# Shaping a minibinder against ribosomal protein uS8

The target is bacterial uS8, an RNA-binding protein of the small ribosomal subunit. The binding site spans a helix, the loop after it and neighboring strands, where hydrophobic side chains lie among several arginines.

Target sequence: MTMTDPIADMLTRIRNASRVSIRRVDIPASKLKRKISEVLLENNFIRSIDYVEDGLQGILRIRLRYTPDGISVIKGIKRISRPGLRIYKNKKDLIKGSKQPGMLVLSTSSGVMNEKEAIRRGISGEALFRIW

Starting binder, 70 residues: QPPPSEEISEELDEFLSLLMEYKKKARTKKQKEAYKKVVKEFDSDDDLSALEKYLKKIKKMLKEVEEENQ

Backbone model:
């Protein structure tokens, strides 16, 4: 099945687009993917998000951010939790991991957020990916 | 009618992969400029159904680069 890990598919597409300097990435929409994209936007990893109707689930149109020299602001993305092996982190885990460069993105009962917000709120969650 | 979102995803993945392959093989200034041109054309084309056109174009460009570099 082509969509066994839709989040990994989204992240791979973004990573590959940044490697080839493509600015527009169209991704099949979902509530979770929209929330992830909003965290990326809030943290200046992407330039914009638009929703495009396609008669089905819709398309998230993500525009990637590049420097004036054409260098991607996204340096790397690493998938952490997978459908076959979920990885959860509590506040202690997040504090230990906060020494790593970049931003950890989590799915929590209170929404999708980065590690700084999860630590601040004292919330545990599933570690989705790290982006830098 | 717009194409199904899942088919768009698969075609985009293939397009990106072929672009990476072309970028690795391109040697001459002309070949590198052709790369920049197709990327610019793709980025400016908002038509969801146009991706098949760009897939055909990059496949042709790859064949030409492979022949030129032999």
């Amino acid at each position: 099945m082509t969509m066994t890990d839709p989040i990994a598919d989204m992240l791979t597409r973004i990573r590959n687009a940044s490697r080839v300097s493509i600015r527009r990435v169209d991704i099949p929409a979902s509530k979770l993917k929209r929330k992830i994209s909003e965290v990326l936007l809030e943290n200046n990893f992407i330039r914009s998000i638009d929703y495009v109707e396609d008669g089905l689930q819709g398309i998230l149109r993500i525009r990637l951010r590049y420097t004036p020299d054409g260098i991607s602001v996204i340096k790397g993305i690493k998938r952490i939790s997978r459908p076959g092996l979920r990885i959860y982190k509590n506040k202690k885990d997040l504090i230990k991991g906060s020494k790593q460069p970049g931003m950890l993105v989590l799915s929590t009962s209170s929404g999708v957020m980065n590690e700084k917000e999860a630590i601040r709120r004292g919330i545990s969650g599933e570690a989705l990916f790290r982006i830098w | 009618q717009p194409p199904p979102s899942e088919e768009i995803s698969e075609e985009l993945d293939e397009f990106l992969s072929l672009l990476m392959e072309y970028k690795k093989k391109a040697r001459t200034k002309k070949q590198k400029e052709a790369y920049k041109k197709v990327v610019k054309e793709f980025d400016s084309d908002d038509d969801l159904s146009a991706l098949e056109k760009y897939l055909k174009k990059i496949k042709k460009m790859l064949k030409e680069v492979e022949e030129e570099n032999q």

All structures and effects on binding described here are computed predictions, with none measured at the bench.

At the start, the binder's first helix lies along the target helix, with binder D13 forming a salt bridge to target R13. Its second helix covers target I22, and the following loop reaches target R24, R61 and R63. Each mutant carries changes to the binder and is compared with the reference, the best design so far.

## Mutant 1: D45->N

What happens when an aspartate in the binder's loop becomes a neutral amide?

Result: D45->N comes out ahead in the prediction and joins the reference. Both residues hydrogen-bond to target R24 through the backbone, so the contacts do not explain the gain. Asparagine may better suit the shape of the loop.

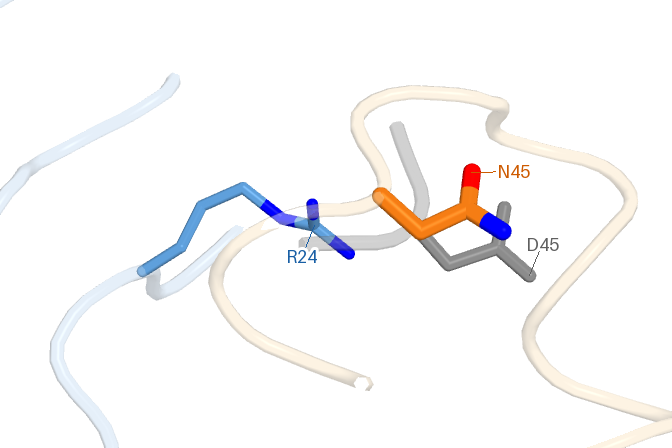
D45->N beside target R24, with the old side chain in gray, the new one in orange and the target in blue. Here and below, any dashes link polar atoms that lie close in one sampled model; the text follows the consensus of the predictions, so the two can differ.

## Mutant 2: S5->A

Does it matter if this serine, early in the first helix, loses its hydroxyl?

Result: S5->A comes out level in the prediction, and the reference keeps serine. Alanine rests against target P28, which serine only grazes, but the added contact brings no evident benefit.

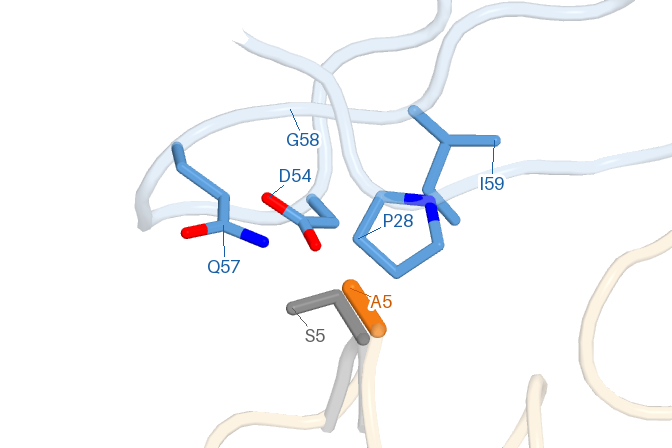
S5->A with target P28, D54, Q57, G58 and I59.

## Mutant 3: D13->E

How does the first helix respond to the same negative charge on a longer side chain?

Result: D13->E comes out far behind in the prediction and is dropped. Aspartate forms a salt bridge with target R13, whereas the mutant cannot be placed reliably on the target. The extra methylene may put the charge in the wrong spot for that pairing.

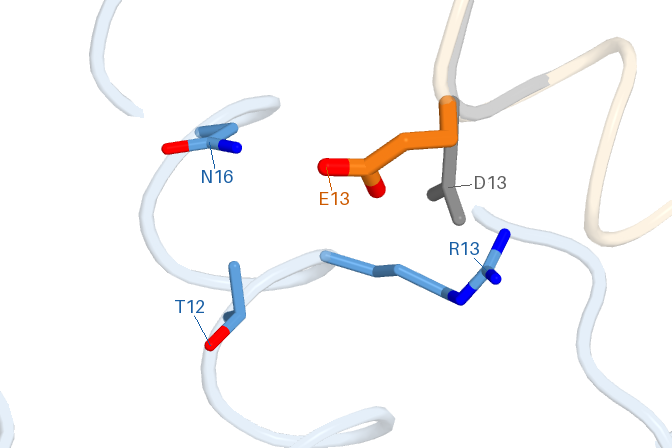
D13->E near target T12, R13 and N16.

## Mutant 4: D13->S and M20->Y

What if the first helix trades its aspartate for serine and a methionine for tyrosine?

Result: Together, D13->S and M20->Y come out far behind in the prediction, and neither is kept. In the reference, binder D13 pairs with target R13, and binder M20 lies against target N16 and V20. The mutant has no dependable docked arrangement. Losing the salt bridge is a plausible cause, though this pair cannot separate the two changes.

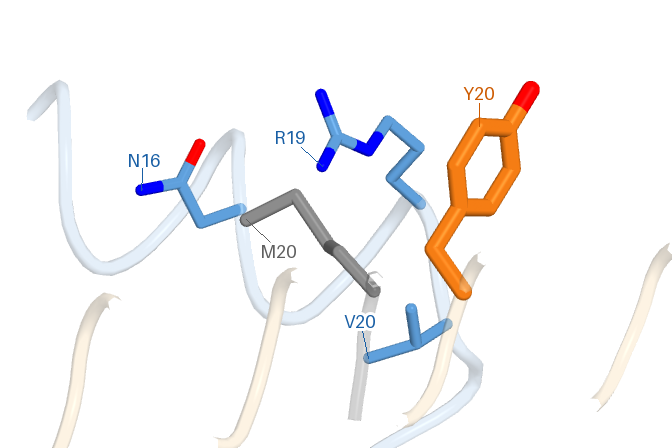
M20->Y with target N16, R19 and V20.

## Mutant 5: N45->Q

What follows from lengthening the loop's amide by one carbon?

Result: In the prediction, N45->Q comes out far behind, so asparagine stays. Binder N45 makes a backbone hydrogen bond to target R24, while glutamine leaves the binder's placement uncertain. Asparagine and aspartate adopt unusual turn conformations more readily than glutamine, which may matter here.

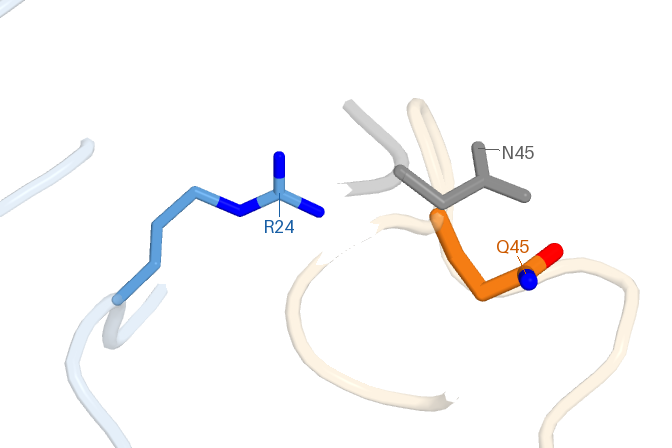
N45->Q next to target R24.

## Mutant 6: S9->V and L12->I

How do two beta-branched side chains, which fork next to the backbone, fare in the first helix?

Result: The mutant with S9->V and L12->I comes out far behind in the prediction and is set aside. Binder S9 brushes target R13 and P28, and binder L12 leans on target R13, but the mutant yields no trustworthy complex to compare. The branching could strain the helix or crowd the interface, and either change might be responsible.

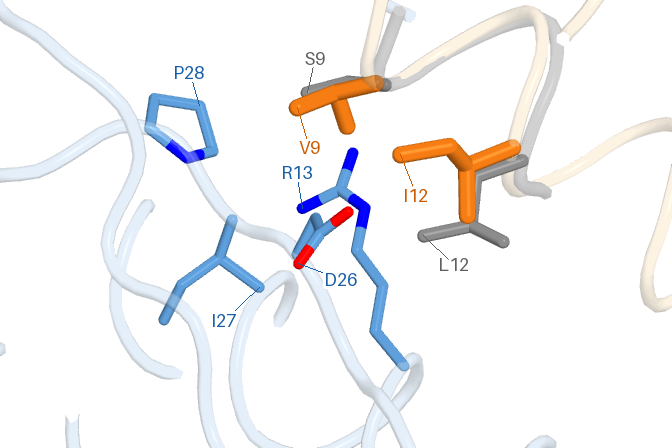
S9->V and L12->I with target R13, D26, I27 and P28.

## Mutant 7: L16->K

What does lysine do in place of a leucine midway along the first helix?

Result: L16->K comes out far behind in the prediction, leaving the reference unchanged. Leucine nestles among target R13, N16, A17 and I22, and with lysine no clear binding mode emerges. Burying a positive charge in this partly hydrophobic patch, next to an arginine, is probably costly.

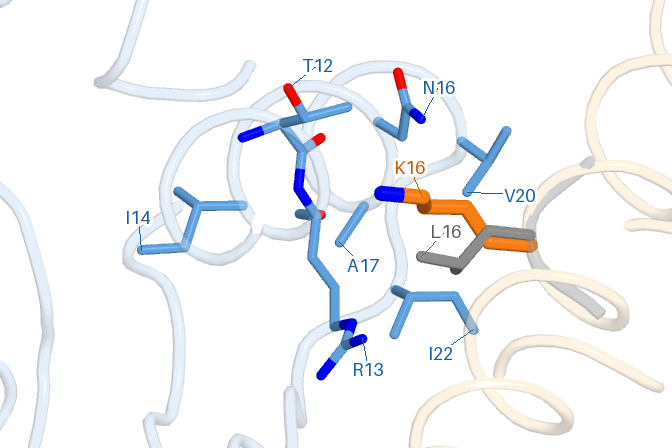
L16->K, laid onto the earlier design's pose, among target R13, N16, A17, V20 and I22.

## Mutant 8: F42->L

What if an aromatic ring in the second helix gives way to a smaller hydrophobic group?

Result: With F42->L, the design comes out far behind in the prediction, and the change is discarded. Phenylalanine lies against target I22 and R24, and its backbone hydrogen-bonds to that arginine. The mutant's position on the target is unresolved, suggesting that leucine cannot replace the ring's broad, flat surface.

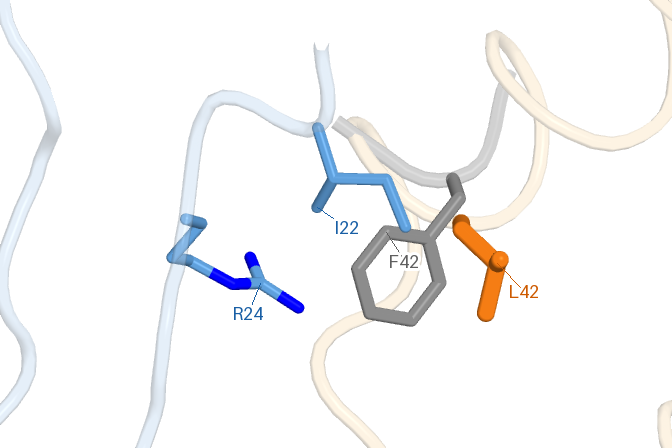
F42->L beside target I22 and R24.

## Mutant 9: S9->A

How does alanine compare with serine at this position in the first helix?

Result: S9->A comes out ahead in the prediction and is carried forward. Serine only skims target R13 and P28, whereas alanine settles against the proline, and binder I8 gains contact with target I59. A small, nonpolar residue that favors helices may let this stretch sit more snugly. Valine may have been too bulky in mutant 6, although it was not tried alone.

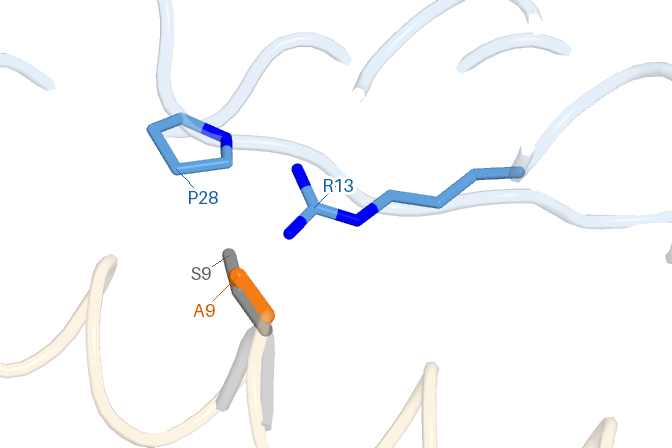
S9->A with target R13 and P28.

## Mutant 10: F42->Y

What comes of adding a hydroxyl to the ring in the second helix?

Result: The prediction has F42->Y coming out ahead, and tyrosine enters the reference. It retains the packing against target I22 and R24 and the backbone hydrogen bond, while adding hydrogen bonding to that arginine, including to its backbone. Binder Y35 stops packing against target V20, a loss that the new polar contacts apparently outweigh.

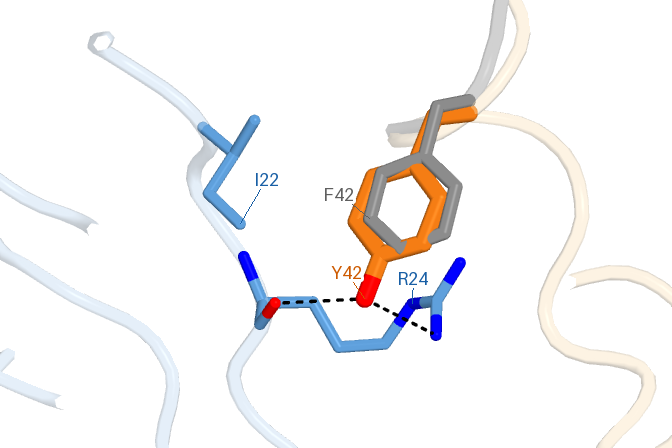
F42->Y beside target I22 and R24.

## Mutant 11: M20->Y

How does this first-helix tyrosine behave as a single change?

Result: M20->Y comes out even with the reference in the prediction, so methionine remains. Methionine touches target N16 and V20, and tyrosine touches only the valine. This tolerance points to D13->S as the likelier problem in mutant 4, though the reference has changed since then.

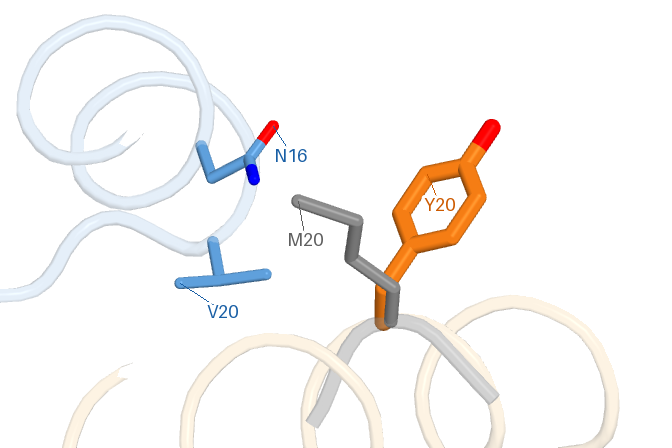
M20->Y near target N16 and V20.

## Mutant 12: I8->V and L16->V

What happens when two hydrophobic residues of the first helix both shrink to valine?

Result: I8->V and L16->V come out ahead in the prediction, and both pass into the reference. Binder position 8 keeps its contact with target I59. Position 16 shifts from target R13, N16, A17 and I22 to target N16 and V20.

Elsewhere, binder L12 gains target V25 and D26, while binder S5 loses its packing against target Q57 and binder L48 leaves target V52. The smaller side chains may let the helix reseat, but neither change can take the credit alone.

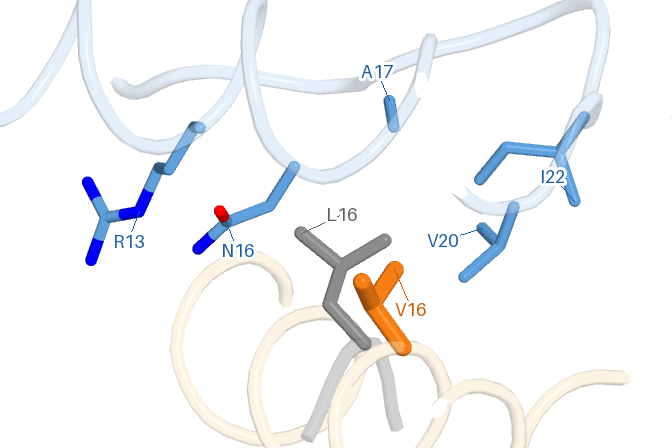
L16->V among target R13, N16, A17, V20 and I22.

## Mutant 13: D46->Y

How does tyrosine fare in place of this loop aspartate?

Result: D46->Y comes out far behind in the prediction and is not kept. Aspartate rests on target R24 and forms salt bridges with target R24 and R63. Tyrosine preserves the backbone hydrogen bond to target R61 and hydrogen-bonds to target R63, but the salt bridges disappear. This arginine cluster appears to call for a negative charge.

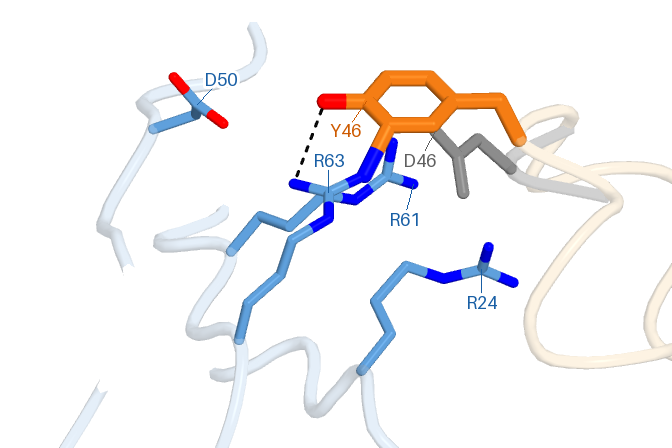
D46->Y with target R24, D50, R61 and R63.

## Mutant 14: P2->L and V39->T

What is the effect of leucine near the binder's N terminus together with threonine in its second helix?

Result: The pair P2->L and V39->T comes out level in the prediction, and the reference stands. Neither residue at binder position 2 makes lasting contact with the target. Threonine sits against target I22 as valine does, probably because their shapes are so alike.

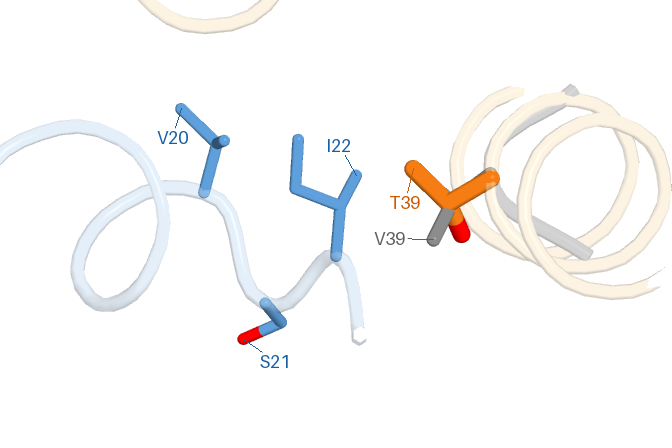
V39->T near target V20, S21 and I22.

## Mutant 15: D13->Q

What if the first helix carries a neutral glutamine in place of this aspartate?

Result: In the prediction, D13->Q comes out behind, and aspartate stays. Glutamine still lies against target R13, but a hydrogen bond replaces the salt bridge. Binder A9 gains a backbone hydrogen bond to the same arginine, while binder S5 loses contact with target P28. Taken with the glutamate mutant, this suggests that both charge and short reach matter.

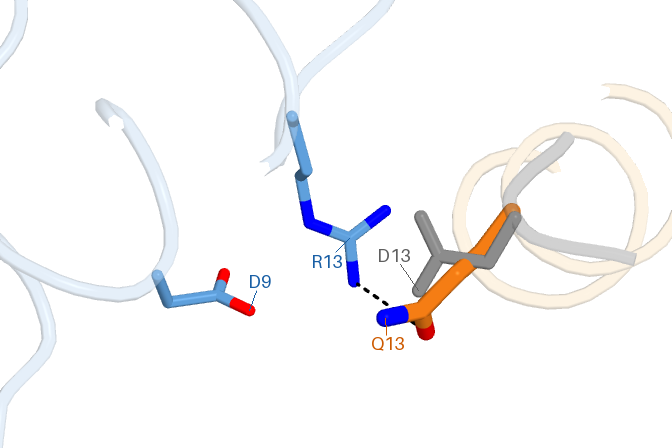
D13->Q with target D9 and R13.

## Mutant 16: E6->H and L12->F

How do two ring-bearing side chains affect the first helix?

Result: Carrying E6->H and L12->F, the mutant comes out behind in the prediction and is dropped. Binder E6 lightly touches target M3, P28 and Q57, whereas histidine finds no consistent partner. At position 12, leucine meets target V25 and D26, and phenylalanine meets target R13, I22 and V25. Binder P2 also gains target D54, and binder L48 gains target D26. New contacts thus need not improve a design, and the setback cannot be assigned to either change.

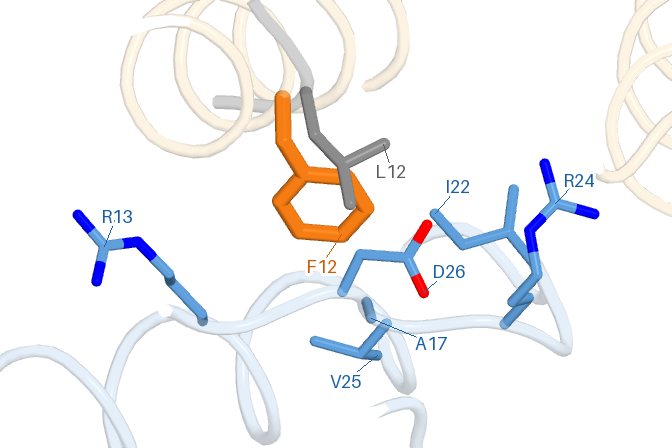
L12->F among target R13, A17, I22, R24, V25 and D26.

## Mutant 17: L51->A

What does trimming a leucine in the third helix to alanine do?

Result: L51->A comes out behind in the prediction, so leucine is retained. Neither residue is in steady contact with the target. Binder A9 gains a backbone hydrogen bond to target R13, and binder L48 picks up target V52, which does not explain the decline. The leucine may support the binder's own fold.

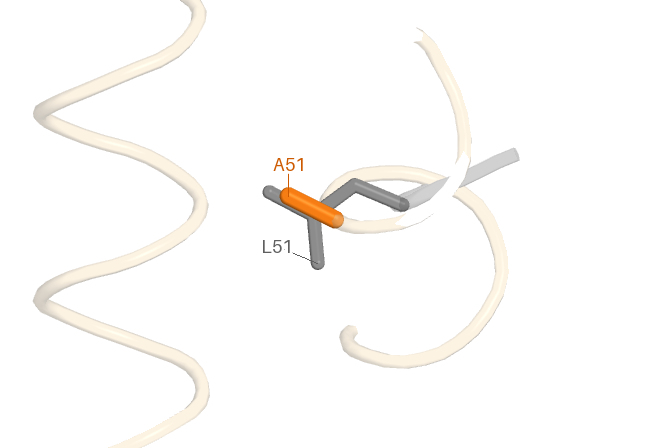
L51->A, with no target residue close enough to be drawn.

## The final design

The best design overall is mutant 12, which combines I8->V, S9->A, L16->V, F42->Y and D45->N. It comes out far ahead of the starting binder in the prediction, and its interface is modelled with confidence.

Final sequence: QPPPSEEVAEELDEFVSLLMEYKKKARTKKQKEAYKKVVKEYDSNDDLSALEKYLKKIKKMLKEVEEENQ

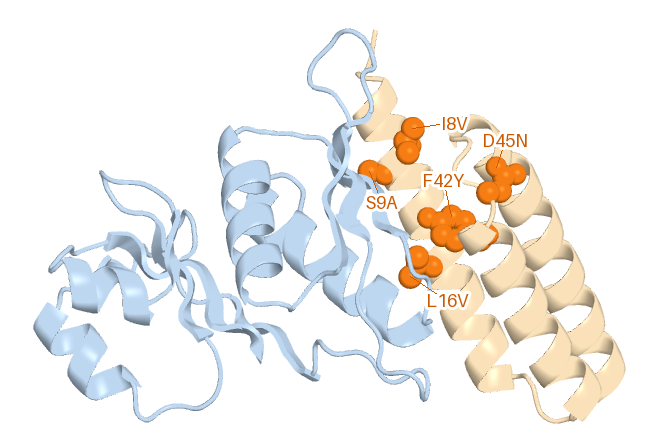
The whole final complex, with the target in pale blue, the binder in pale orange and side chains that differ from the start as orange spheres.

## What uS8 wants from a binder

The predictions favor aspartates facing the target's arginines: binder D13 for target R13, and binder D46 for target R24 and R63. They also favor an aromatic ring at binder position 42, preferably tyrosine, which covers target I22 and hydrogen-bonds to the backbone of target R24. In the nearby loop, asparagine does best of the residues tried at position 45.

Along the first helix, the predictions favor compact nonpolar side chains: alanine at 9 against target P28, leucine at 12 against target V25 and D26, and valines at 8 and 16, tried only together, against target I59 and V20 respectively. Binder positions 2, 5, 20 and 39 tolerate the changes tried without gaining from them.

The changes to avoid, by these predictions, are lengthening or neutralizing binder D13, replacing binder D46 with tyrosine, removing the ring at 42, and placing lysine at 16 or glutamine at 45. Binder L51 is also best left intact, even though it has no steady partner on the target.